# Nanobody variants against an excisionase-family protein

The target was a DNA binding domain-containing protein of the excisionase family, from Desulfovibrionaceae. Its modelled site comprised helical surfaces around a tryptophan and neighboring loops carrying basic residues.

Target sequence: MSDTSKQPRLLTVREVADTLRVHRRTAYRLITRGDIKAIKIGTQWRVLEEALLDFIASGWKDAAHRPKPEKGPRQLRLPLDEE

Starting nanobody (VHH): QVQLVESGGGLVQPGGSLRLSCAASGFTFDSYDIATMGWFRQAPGQGLEAVAAIVLGSGLTWYADSVKGRFTISRDNSKNTLYLQMNSLRAEDTAVYYCAARPADDDPDEGPIFDWGQGTLVTVSS

In silico complex, binder last:
């Protein structure tokens, strides 16, 4: 039911960069390193929208394994600086 | 100076609904400072779990399988506020819910440092 709004779309490197709000060079690096699953058609990369969502989801899931940082004003979190 | 303040948590019976809000300051949703926003939760005695995320530029959304179909993430750019509508709540949804923001990043090798709120408690119990 909810999946009828999901259509396969192929994104260019520029569209990936715009979606992630990163420079195009950064999106290209993510794609060529394999961090975002993509196919190469001739000289151009194409990324399924679902692969981009999977990349975003994996970053959020990975963040759940990191300690939640405390923003700098209190510095109550001292990982290895003093203690 | 990104700040995120959650609200809307509380006690609710199974099958009930709550809407969480996350008021953001230090950026606007249409600026390029923040790429995605979303919610994590931590149930008692458990690790953090990513719940839902929204891409601020495009509106694309992602949901964990455990909440898909029951929770809806959305935002209101004019109020600079992120929402999580939680329907059909179950006891296993009991957790502290955290709003988080992932900054835009030109260097992915270091990994983004999420900005986090302080959390709002949701308790689902009869």
């Amino acid at each position: 039911m909810s999946d009828t709004s999901k259509q396969p779309r192929l994104l260019t490197v520029r569209e990936v960069a715009d979606t992630l709000r990163v420079h195009r060079r950064t999106a290209y690096r993510l794609i060529t390193r394999g961090d975002i699953k993509a196919i190469k058609i001739g000289t151009q990369w194409r990324v399924l929208e679902e692969a981009l969502l999977d990349f975003i989801a994996s970053g959020w899931k990975d963040a759940a394994h990191r300690p939640k940082p405390e923003k700098g004003p209190r510095q109550l979190r001292l990982p290895l600086d003093e203690e | 100076q990104v700040q995120l303040v959650e609200s809307g948590g509380g006690l609710v019976q199974p099958g009930g609904s709550l809407r969480l809000s996350c008021a953001a300051s230090g950026f606007t949703f249409d600026s390029y400072d923040i790429a995605t926003m979303g919610w994590f939760r931590q149930a008692p005695g458990q690790g953090l779990e990513a719940v839902a995320a929204i891409v601020l530029g495009s509106g694309l959304t992602w949901y964990a399988d455990s909440v898909k179909g029951r929770f809806t993430i959305s935002r209101d750019n004019s109020k600079n506020t992120l929402y999580l509508q939680m329907n059909s709540l179950r006891a296993e949804d009991t957790a502290v819910y955290y709003c988080a923001a992932r900054p835009a990043d030109d260097d992915p090798d270091e990994g983004p440092i999420f900005d986090w709120g302080q959390g709002t408690l949701v308790t689902v119990s009869s």

Every structure and binding outcome here came from computation rather than experiment. Residues are numbered sequentially along each chain, without an antibody scheme. Each candidate was made from and compared with the template, the best design at that point.

Initially, the nanobody's CDR1 gathered around target Arg21, residues from the framework and all three CDRs surrounded target Trp60, and CDR3 aspartates paired with target Arg29 and Arg33.

## A35V

The verdict on A35V was reduced predicted binding. Ala35 in CDR1 had rested against target Arg21. Valine's two extra methyl groups may have crowded that spot, although the candidate gave no reliable pose to check.

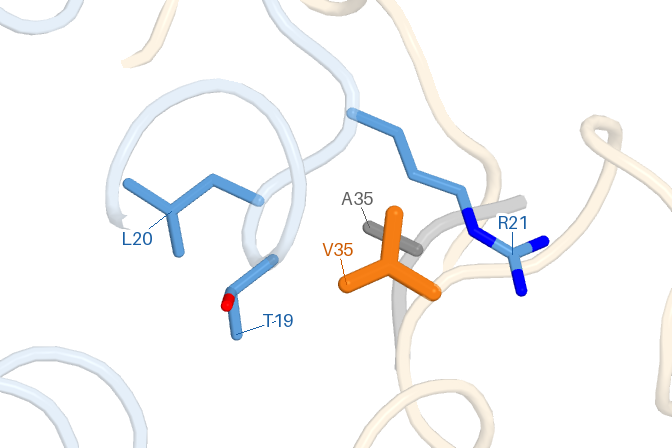
A35V beside target Thr19, Leu20 and Arg21, with the old side chain gray, the new one orange and target residues blue. Only one of the repeated predictions is pictured each time, with dashes for its possible hydrogen bonds; the discussion ignores those that don't recur across predictions.

## V55Y

The predicted effect of V55Y was much weaker binding. Val55 in CDR2 had packed against target Thr19. The tyrosine variant could not be placed with confidence, so a lack of room for its ring was only a plausible explanation.

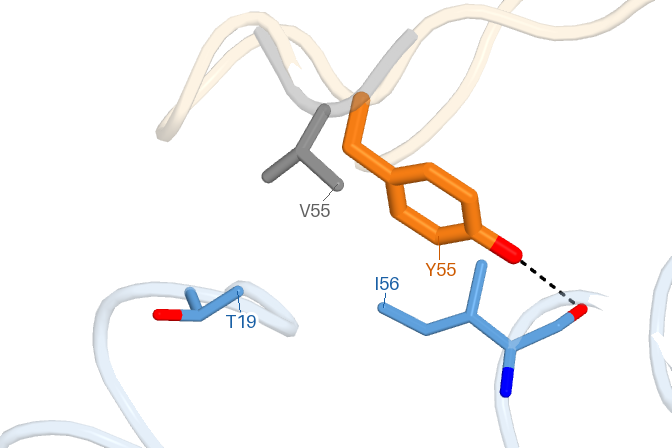
V55Y with target Thr19 and Ile56.

## W62Y

Judged against the template, W62Y diminished predicted binding. Trp62 in CDR2 had lain across target Ala57 and Lys61. Tyrosine's smaller ring might cover less of that helix, but the resulting pose was uncertain.

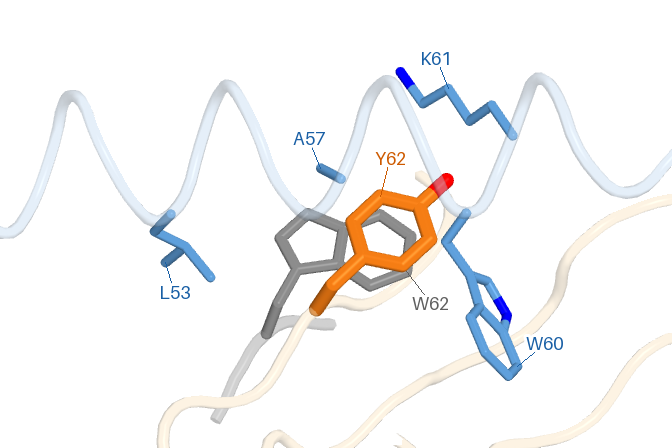
W62Y with target Leu53, Ala57, Trp60 and Lys61.

## S31G/V55A

After S31G/V55A, predicted affinity was higher, and this candidate became the template. In CDR1, Ser31 had only grazed target Arg21, whereas Gly31 hydrogen-bonded to it through the backbone. In CDR2, Ala55 gave up valine's packing on target Thr19, just brushing that residue and Ile56.

The pose shifted, bringing binder Ser58 against Thr19 and breaking the salt bridge between binder Asp107 and target Arg29. Glycine's backbone freedom and alanine's small size may have let the loops settle, but neither mutation was tested alone.

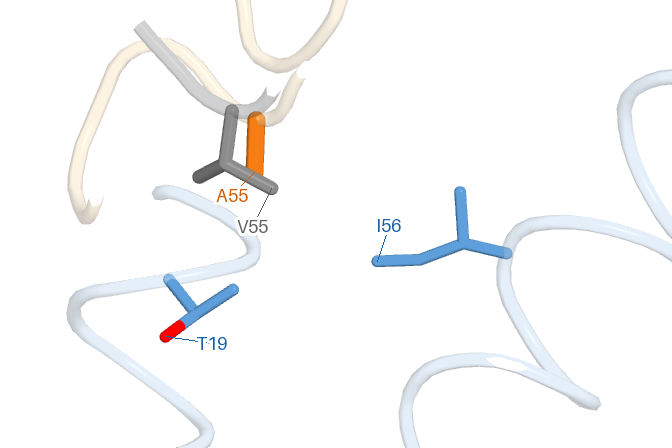
V55A with target Thr19 and Ile56.

## A104V

The computed verdict on A104V was reduced binding. Like alanine, valine at this CDR3 position leaned on target Arg21. At target Trp60, binder Thr36 lost its hydrogen bond, while binder Ala52 gained a backbone hydrogen bond and Trp62 gained packing. This mixed exchange left the cause unclear, though a branched side chain may have fitted poorly beside Arg21.

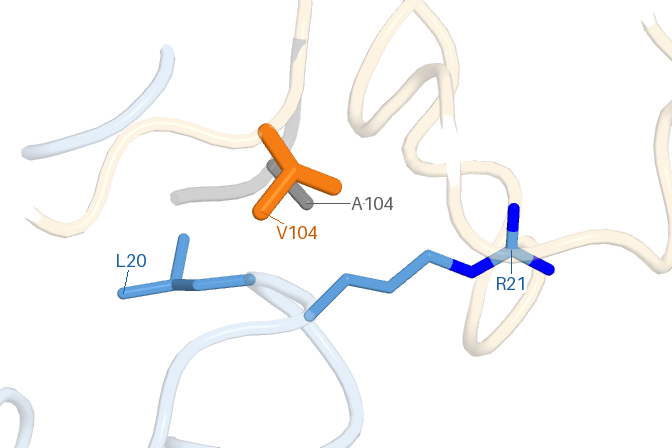
A104V with target Leu20 and Arg21.

## A104W

The expected effect of A104W was far weaker binding. Binder Ala104 had sat against target Arg21, and no dependable pose emerged with tryptophan. Together with the valine result, this suggested a tight space where the penalty grew with bulk.

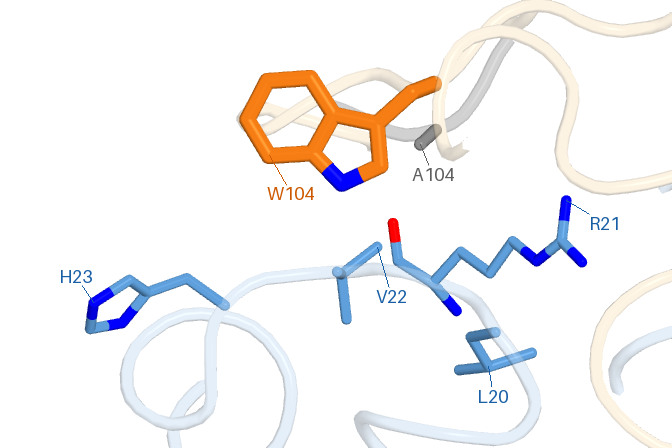
A104W with target Leu20, Arg21, Val22 and His23.

## W62Y on the S31G/V55A template

Compared with this template, W62Y greatly diminished modelled binding. Binder Trp62 had reached target Leu53, Ala57 and Lys61, but tyrosine kept only the latter two. Binder Ala50 gained contact with Lys61, while binder Thr36 lost its hydrogen bond to target Trp60 and binder Trp116 came off target Lys68. The losses in both backgrounds suggested that the broad indole ring suited this helical face.

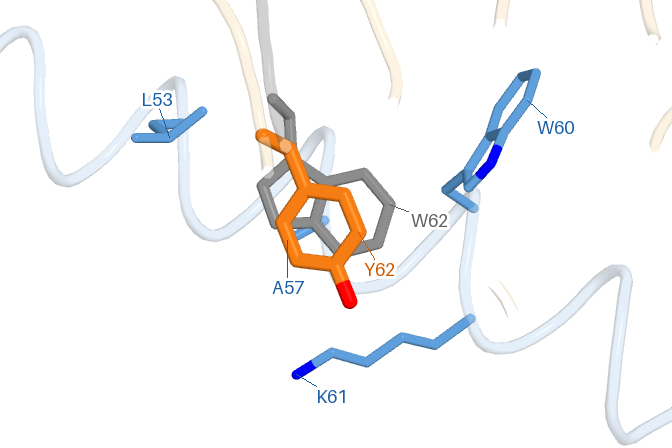
W62Y in the S31G/V55A background, with target Leu53, Ala57, Trp60 and Lys61.

## S58H

After S58H, computed affinity was lower. Ser58 in CDR2 had both touched and hydrogen-bonded to target Thr19, and histidine retained only the packing. The short hydroxyl side chain probably offered a bonding geometry that the larger imidazole could not match.

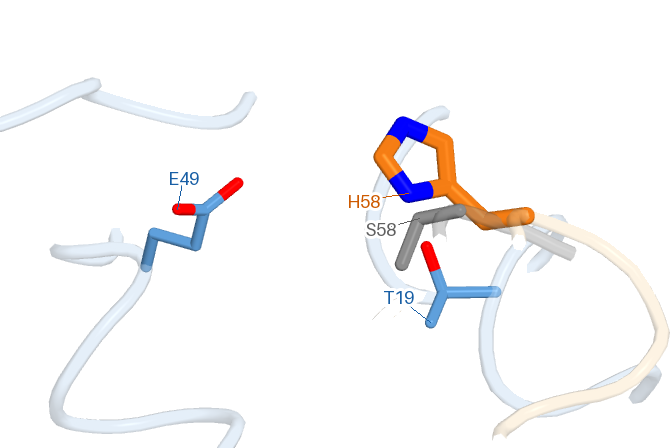
S58H with target Thr19 and Glu49.

## D106M

For D106M, the verdict was poorer predicted binding. Asp106 in CDR3 had skimmed target Val22 and Thr26, and methionine skimmed only Val22. Binder Asp105 gained a backbone-to-backbone hydrogen bond with target Arg21, and binder Asp107 regained its salt bridge with target Arg29. These contacts did not explain the decline.

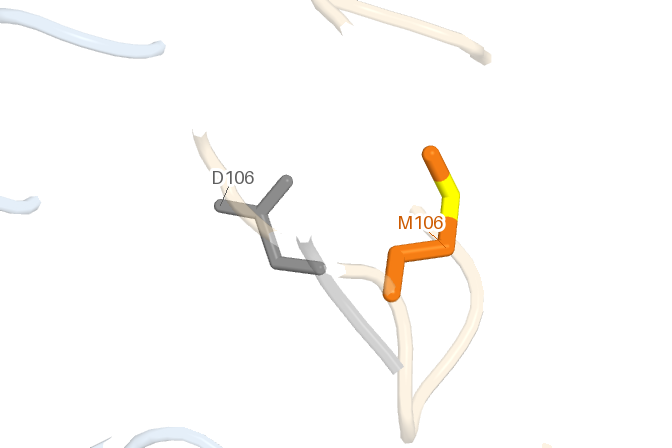
D106M, with no target residue near enough to be drawn.

## G57R

G57R was predicted to make binding much weaker. Gly57 in CDR2 had made only glancing contact with target Asp18, Thr19 and Arg21. Arginine packed against Asp18 but brought a positive charge close to Arg21, and that repulsion probably outweighed the added contact.

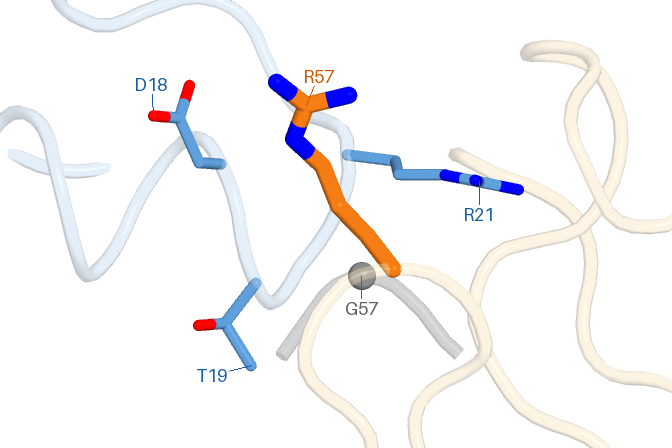
G57R with target Asp18, Thr19 and Arg21.

## F29D

Relative to the template, F29D sharply diminished predicted binding. The backbone of Phe29 in CDR1 had hydrogen-bonded to target Arg21, whereas aspartate held no consistent contact. The pose moved, and the binder also lost hydrogen bonds from Gly31 to target Arg21 and from Thr36 to target Trp60, along with Trp116's packing on target Lys68.

New contacts from binder Ala35, Ala50 and Ala52 did not compensate. Because the original bond used the backbone, the hydrophobic side chain may have served to support the loop's shape.

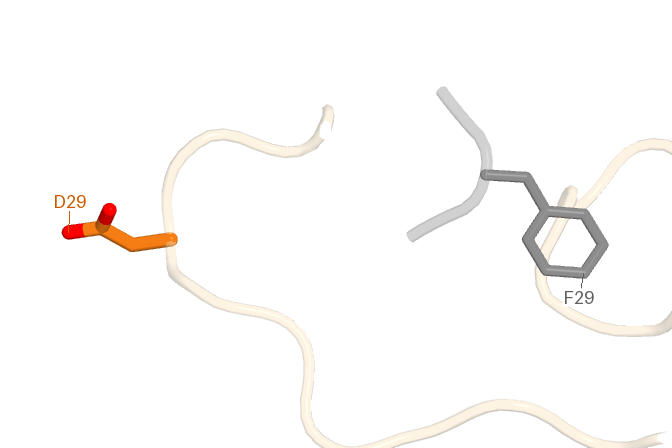
F29D, with the old binder overlaid on the new pose and no target residue near enough to be drawn.

## G111E

After G111E, modelled affinity was higher, and the mutation joined the template. Gly111 in CDR3 had scarcely reached target Arg66. Glutamate packed against it and formed a salt bridge, so its length and complementary charge were the likely source of the gain.

At target Trp60, a backbone hydrogen bond from binder Ala52 replaced the bond from Thr36, and binder Trp62 added packing. Binder Ala50 also met target Lys61.

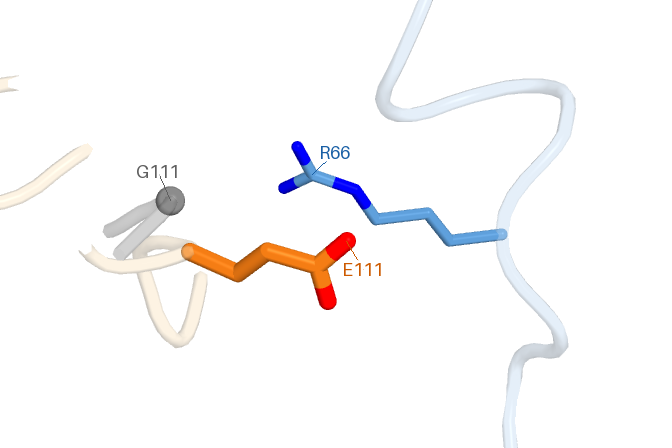
G111E with target Arg66.

## T36S

The verdict on T36S was essentially unchanged predicted binding, so the template kept threonine. Both side chains at this CDR1 position lay against target Trp60, and serine added a hydrogen bond to it. However, binder Ala52 and Trp62 lost their contacts with Trp60, and binder Ala50 left target Lys61. The changes may have cancelled out.

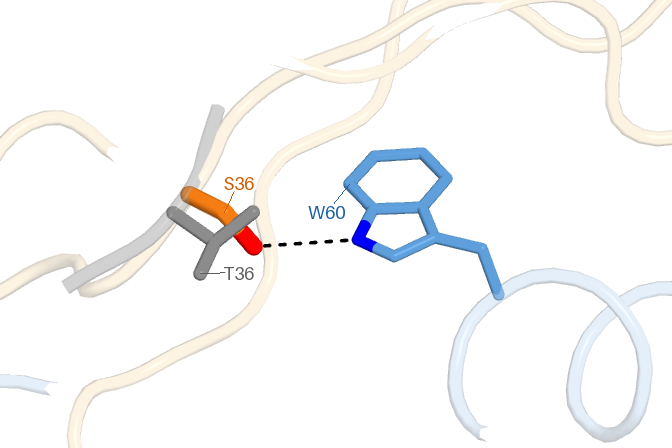
T36S with target Trp60.

## M37W

The predicted result of M37W was far weaker binding. Both methionine and tryptophan at this CDR1 position made only marginal contact with target Trp60, yet binder Phe29 lost its backbone hydrogen bond to target Arg21. The large ring may have disturbed the nanobody's own packing and displaced the loop.

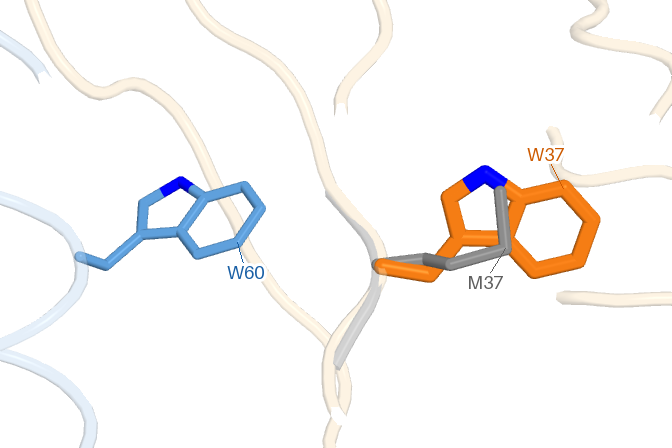
M37W with target Trp60.

## D105S

Judged against the template, D105S improved predicted binding and was carried forward. Serine, like aspartate, only brushed target Val22, so the benefit was probably indirect, through a rearrangement of CDR3. Binder Asp106 gained a backbone hydrogen bond to target Arg29, and binder Pro108 traded packing on target Thr26 for Arg33. In the framework, Leu48 and Ala50 lost contact with target Lys68 and Trp60, respectively.

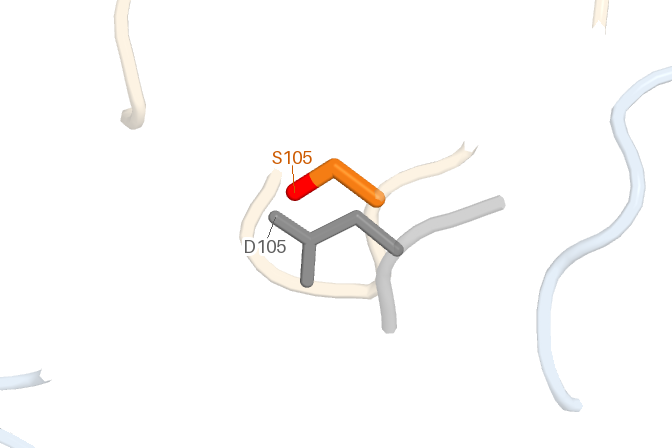
D105S, with no target residue close enough to appear.

## F29L

After F29L, expected affinity was about the same, and the template retained phenylalanine. Leucine preserved the backbone hydrogen bond to target Arg21, although binder Asp106 lost one to target Thr26. Set beside F29D, this suggested that position 29 needed hydrophobic character more than an aromatic ring.

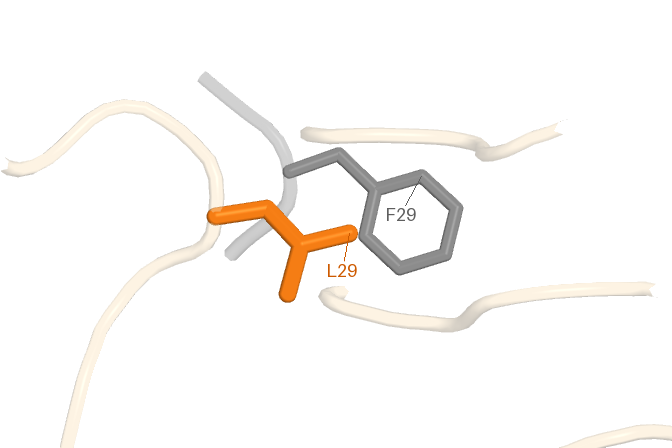
F29L, with no target residue within drawing range.

## A104G/S105L

The verdict on A104G/S105L was reduced modelled binding. Binder Gly104 lacked alanine's packing on target Arg21, and binder Leu105 only grazed target Val22 and Thr26. Backbone hydrogen bonds from binder Leu56 to Arg21 and from binder Asp106 to target Arg29 disappeared, although binder Ala50 returned to target Trp60. Removing the methyl group may have loosened the fit, but the two mutations' effects could not be separated.

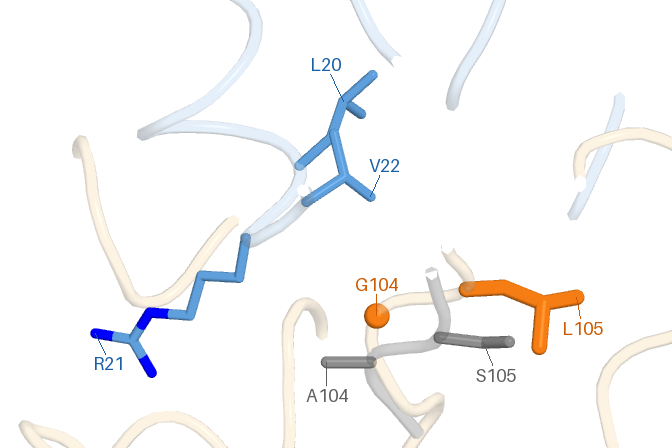
A104G/S105L with target Leu20, Arg21 and Val22.

## S31G/V55A/D105S/G111E

The best design carried these four mutations, and its predicted binding was far better than that of the starting nanobody. Its interface was modelled with confidence.

Final sequence: QVQLVESGGGLVQPGGSLRLSCAASGFTFDGYDIATMGWFRQAPGQGLEAVAAIALGSGLTWYADSVKGRFTISRDNSKNTLYLQMNSLRAEDTAVYYCAARPASDDPDEEPIFDWGQGTLVTVSS

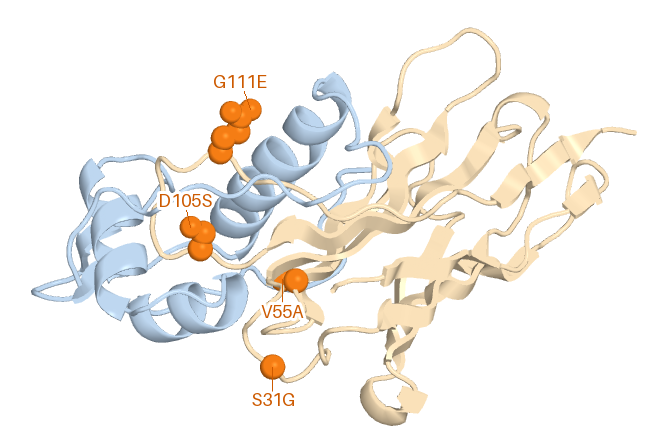
The whole final complex, with the target pale blue, the binder pale orange and side chains that differ from the start as orange spheres.

## What the predictions favored

Around target Arg21, the predictions favored backbone hydrogen bonds from binder positions 29, 31, 34 and 56, with packing from Tyr32 and a small Ala104. Phenylalanine or leucine suited position 29. Gly31 and Ala55 were favored as a pair, and Ser58 supplied a compact hydrogen-bonding partner for target Thr19.

Around target Trp60 and its helix, the preferred binder surface was largely hydrophobic: aromatic Phe40, Trp62 and Phe114, small Ala53 and Ala100, and Leu60, with threonine or serine at position 36. Framework Tyr98 and Trp116 extended the packing to target Lys68.

In CDR3, the favored design placed acidic side chains where they had partners: Glu111 at target Arg66, Asp109 at target Arg33, and Asp106 at target His23 and Thr26. Serine was preferred to aspartate at binder position 105, which hardly touched the target.

The predictions argued against added bulk at binder positions 35, 37, 55, 58 and 104, positive charge at 57, aspartate at 29, methionine at 106 and tyrosine in place of Trp62.